The target is the 8-oxo-dGTP pyrophosphatase MutT, a NUDIX family enzyme from Bacillales.

Target sequence: MKELNKVTAYIIRVKENKYQLLTFLEEGVESFGLQVPGGTLEAGETLEECLVREIYEEARLEDIILNSYLGQISYPLEEKDTIITRHFYQLSVDECEEAFTIVVQSNDEDNGWIYKYRWIDLSPDHFLDLGGKLGRCLNELYRELYKK

Starting minibinder: MVEVDDFIERYGKDFADAFKQFVREVYAVSPEAVSDIAERLDRELEPGDTPVERRKKVMDAMVEVLGKYGGKAKQLGKRLDKNEDLILFADDN

Nothing here has been measured: every structure and every outcome is a computed prediction.

Is K56L + F89M likely to be harmful to binding? In the starting binder, K56 on helix 4 rests against target E79, and F89 on helix 5 against target L77.

Prediction: Yes, likely harmful, so the starting sequence remains the working design. The mutant cannot be placed reliably on the target, which leaves no contacts to interpret and no way to divide the blame.

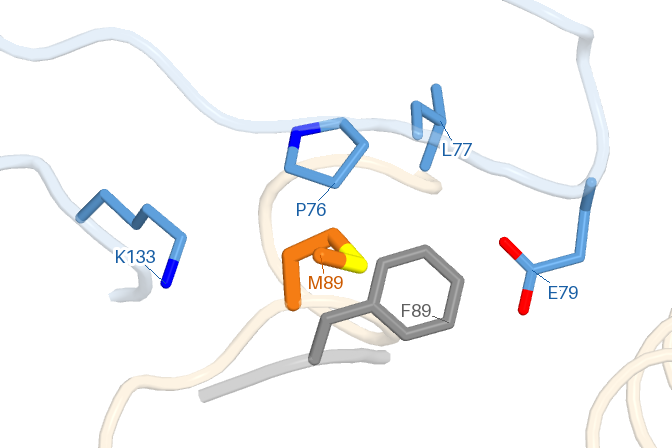
F89M near target P76, L77, E79 and K133, with the old side chain gray, the new one orange and target residues blue. In every panel, a dashed line is a polar contact in that particular model; the discussion ignores those that don't recur across predictions.

Before I put R79K on the order sheet, is it expected to hurt binding? Binder R79, on helix 5, forms a salt bridge with target E26, hydrogen-bonds to the target backbone at E27, and lies against target V29, F32 and W113.

Prediction: No, it helps greatly, and R79K enters the working design. Lysine keeps those partners, while binder E25 gains a hydrogen bond to the backbone of target E30. A slimmer side chain may fit this spot more comfortably while supplying the same positive charge.

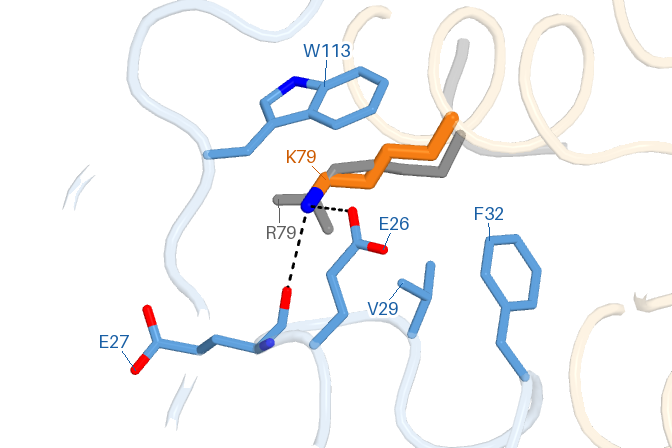
R79K among target E26, E27, V29, F32 and W113.

Say we engineer K79Y into the binder, replacing the lysine that pairs with target E26 and bonds to the backbone of target E27. Gain, loss, or no real change?

Prediction: A large loss, so lysine stays. Tyrosine still touches target E26, V29, F32 and W113, but makes neither the salt bridge nor the hydrogen bond. Binder E25 also loses its hold on target V29 and the E30 backbone. Packing alone seems insufficient here, and a rigid, neutral ring is probably a poor substitute for a flexible cation.

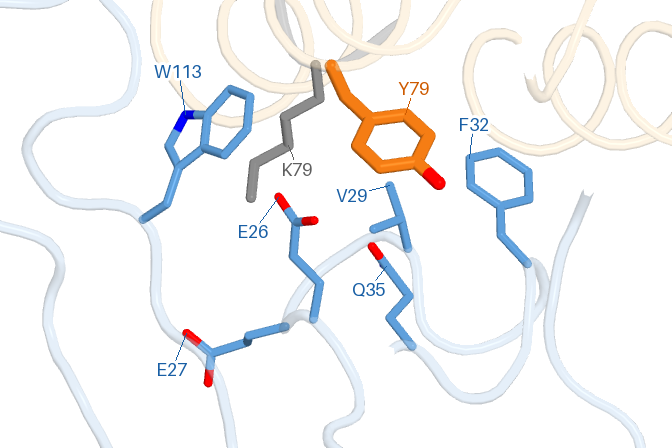
K79Y with target E26, E27, V29, F32, Q35 and W113.

Does N93Q weaken binding? N93 ends the binder's tail and only grazes target R136.

Prediction: No, binding looks unaffected, and the working design keeps N93. Glutamine is just as loosely associated with target R136. A salt bridge appears elsewhere, between binder K82 and target D108, without evident benefit. Exchanging similar amides at the rim probably matters little.

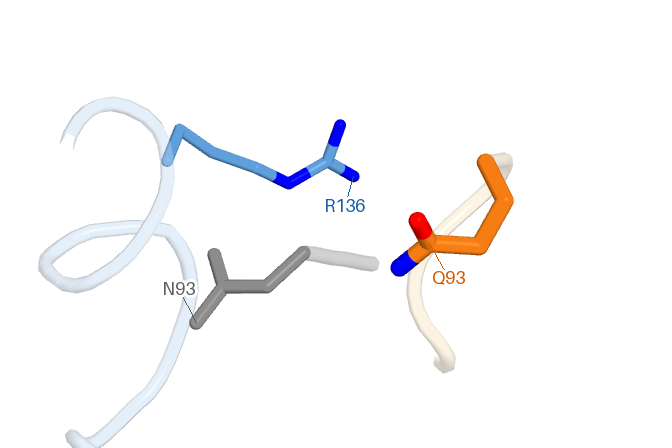
N93Q beside target R136, with the old binder laid onto the new pose.

True or false: F89Y would boost the binder's predicted affinity. In the working design, F89 nestles against target Y75, L77 and K133.

Prediction: False; affinity stays about level, and the change is not kept. Tyrosine gives up that packing and hydrogen-bonds to target E79. The new polar contact may roughly repay what is lost.

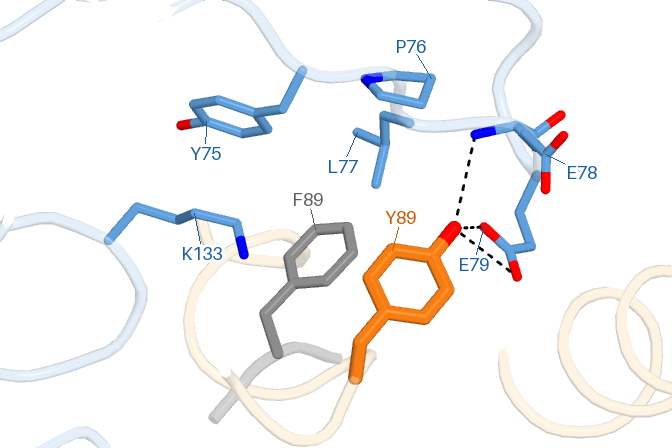
F89Y with target Y75, P76, L77, E78, E79 and K133.

Is F22T + L88T likely to harm binding? Binder F22, on helix 2, leans on target V29 and F32, while L88, on helix 5, only brushes target L77 and E79.

Prediction: Yes, likely harmful, and neither change is kept. Binder T22 hydrogen-bonds to target S31 instead of covering the hydrophobic pair, binder Q21 loses touch with that serine, and T88 stays peripheral. Losing the aromatic packing is a plausible cause, though this mutant does not separate the two changes.

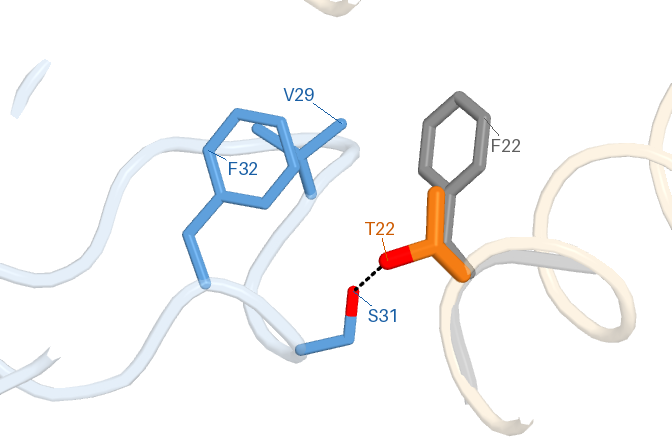
F22T facing target V29, S31 and F32.

Before I order E25I + D91H, tell me: should I expect it to hurt binding? Binder E25, on helix 2, touches target V29 and hydrogen-bonds to target S31 and the backbone of E30 and S31, despite E30's like charge. D91, in the binder's tail, skims target G132 and R136.

Prediction: Yes, binding suffers badly, and the working design stands. No dependable bound arrangement emerges. An isoleucine side chain cannot accept hydrogen bonds, which may explain the loss, but the histidine could contribute too.

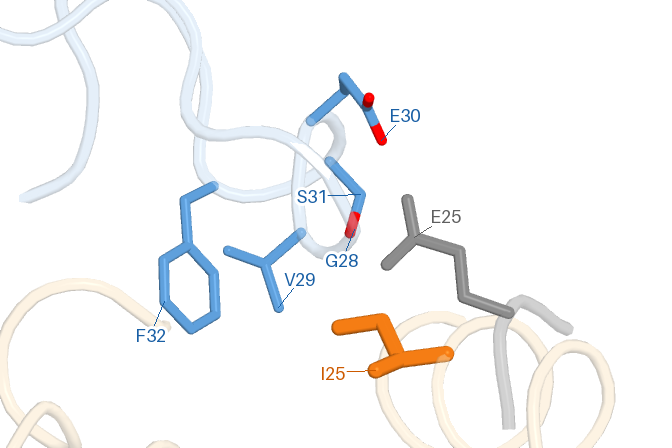
E25I alongside target G28, V29, E30, S31 and F32.

Say we make F22M alone, replacing the binder ring that covers target V29 and F32. Gain, loss, or no real change?

Prediction: A large loss, so F22 stays. Methionine makes only glancing contact with target V29, S31 and F32. Being hydrophobic is apparently not enough: this patch seems to favor a broad, flat ring, which neither methionine nor threonine offers.

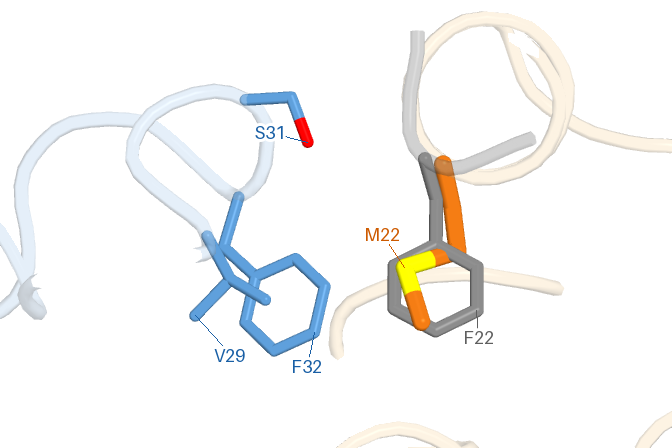
F22M facing target V29, S31 and F32.

Does A18N + N83Q weaken binding? Binder A18, on helix 2, hardly reaches target S31, and N83, on helix 5, sits against target F32.

Prediction: No, it strengthens it, and both changes join the working design. N18 remains marginal, whereas Q83 keeps target F32, reaches target W113 and hydrogen-bonds to target E26. Binder K82 moves its salt bridge from target D110 to D108, and binder Q75 loses a hydrogen bond to target W113. Glutamine's extra reach is a plausible explanation, although neither change is tested alone.

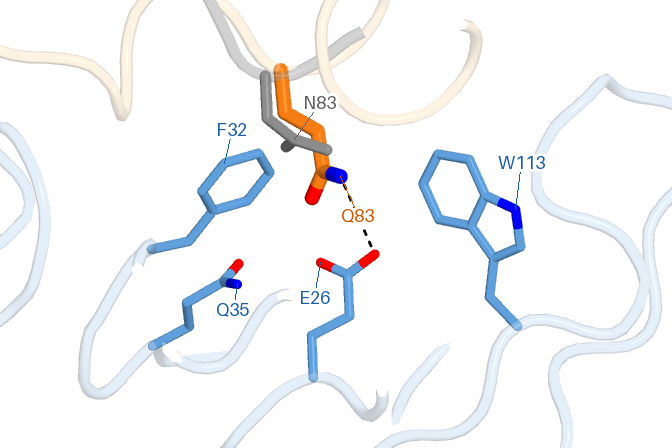
N83Q among target E26, F32, Q35 and W113.

True or false: K78L would raise predicted affinity. Binder K78, on helix 5, has only faint contact with target W113.

Prediction: False; affinity drops sharply, and K78 is retained. Leucine settles against target E109 and the binder shifts. Salt bridges from binder D81 to target K80 and from binder K82 to target D108 disappear, as does the contact of binder K56 with target E79. The cost probably lies in this wider rearrangement.

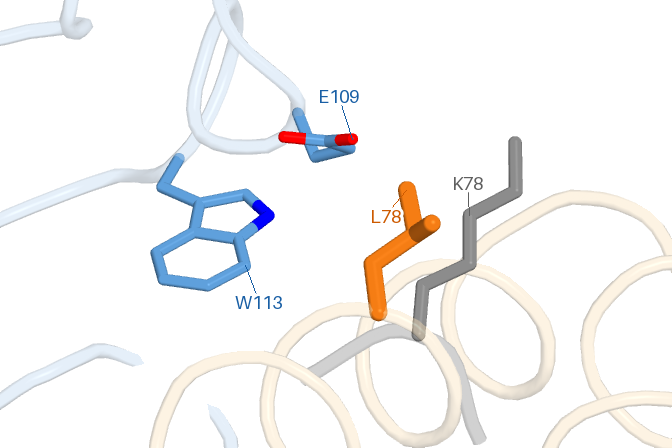
K78L near target E109 and W113.

Is R55D likely to be harmful to binding? Binder R55, on helix 4, lies along target E79 and forms a salt bridge with it.

Prediction: Yes, likely harmful, so R55 stays. Aspartate puts a negative charge beside target E79, presumably turning attraction into repulsion. A new backbone hydrogen bond between binder D81 and target K80 does not make up the difference.

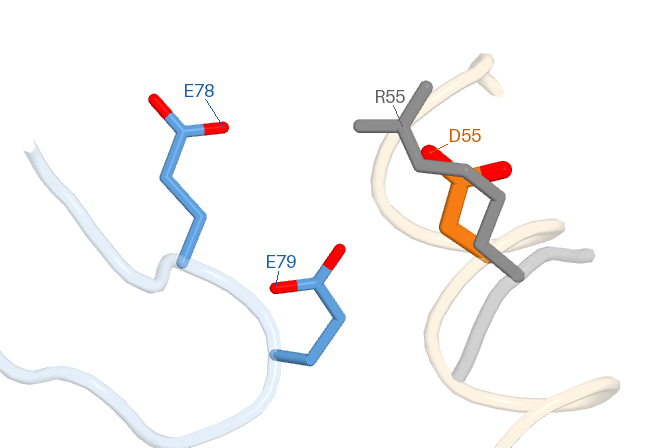
R55D opposite target E78 and E79.

Before Q83S + F89V goes on the order sheet, is it expected to hurt binding? Binder Q83 bonds to target E26 and touches target F32 and W113, while binder F89 now rests on target E79.

Prediction: Yes, binding suffers, and both changes are dropped. Serine retains only target F32, and valine finds no lasting partner. Both shorter side chains lose contacts, so either could be responsible.

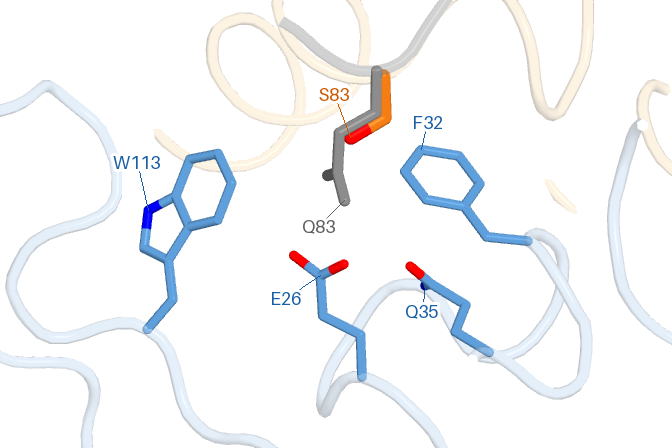
Q83S among target E26, F32, Q35 and W113.

Say we engineer F89S into the binder, removing the ring that rests on target E79. Gain, loss, or no real change?

Prediction: Gain, and F89S is carried forward. Serine tucks against target Y75 and K133, making a backbone hydrogen bond to the latter. Binder D85 gains packing with target Y75 and I84, and binder V52 with target E79. In exchange, binder D81 and D92 lose salt bridges to target K80 and K133, and binder E84 leaves target L77. A small polar residue may let this end of helix 5 seat better.

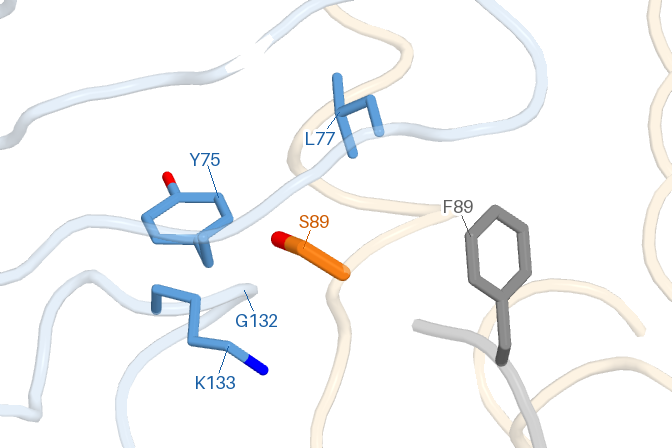
F89S with target Y75, L77, G132 and K133, the old binder laid onto the new pose.

Does D60I + I87A weaken binding? Binder D60, on helix 4, scarcely meets target K80, while I87, on helix 5, presses on target F32.

Prediction: Yes, severely, and the working design is unchanged. Neither new residue holds a steady contact. Binder Q83 loses target W113, and helix 4 rearranges its contacts with target E78 and E79. Alanine probably leaves a gap beside target F32, though a cost from D60I cannot be excluded.

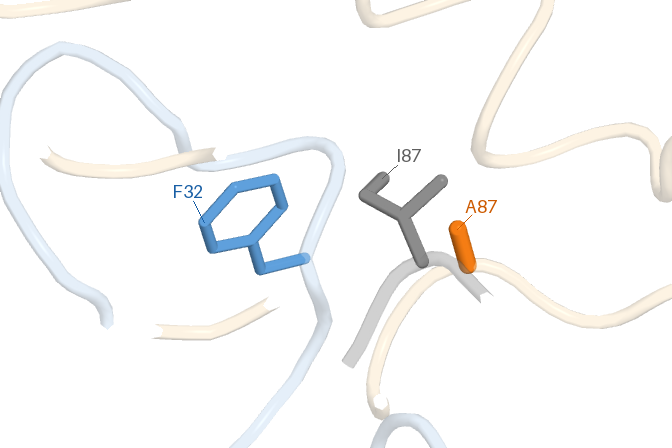
I87A beside target F32.

True or false: D91G would boost predicted affinity. D91, in the binder's tail, now forms salt bridges with target K133 and R136.

Prediction: False; affinity stays about level, and D91 remains. Glycine loses both bridges and makes no stable contact of its own. The contacts do not explain the tolerance, though charge pairs on a mobile tail are often worth little.

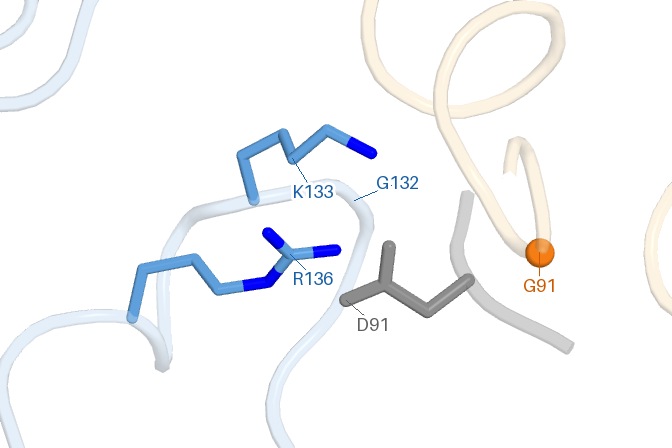
D91G near target G132, K133 and R136.

Which design comes out best overall?

It carries A18N + R79K + N83Q + F89S, is predicted to bind far better than the start, and has a confidently modelled interface.

Its sequence: MVEVDDFIERYGKDFADNFKQFVREVYAVSPEAVSDIAERLDRELEPGDTPVERRKKVMDAMVEVLGKYGGKAKQLGKKLDKQEDLILSADDN

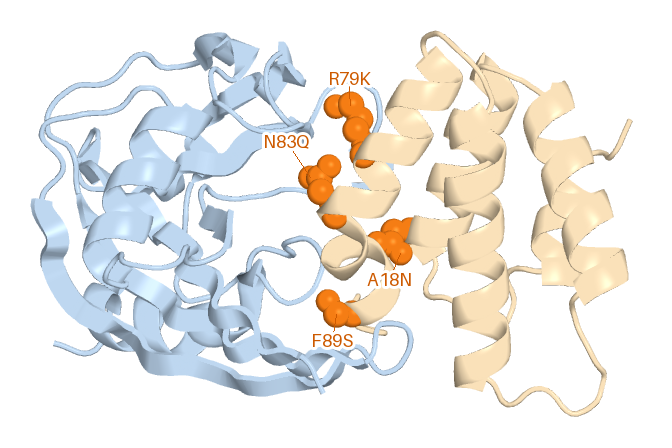
The whole final complex, with the target pale blue, the binder pale orange and the side chains that differ from the start as orange spheres.

What does this target want from a binder?

The predictions favor close packing around target V29, F32 and W113, edged with polar contacts. On the binder, that means phenylalanine at 22 and lysine at 79, whose charge pairs with target E26. Mutants with paired changes also point, less firmly, to glutamine at 83, a bulky hydrophobe such as isoleucine at 87, and a hydrogen-bond acceptor such as glutamate at 25.

Elsewhere they favor a positive residue at binder position 55, facing target E79, and a small serine at 89. Binder D85, pairing with target R86, and binder L86, against target Q35 and L134, also support the modelled interface but are never varied. The binder's tail tolerates the changes tried at 91 and 93.

The predictions argue against giving up the binder's ring at 22, putting tyrosine at 79, placing an acid at 55, or introducing leucine at 78, where a seemingly peripheral change shifts how the binder sits.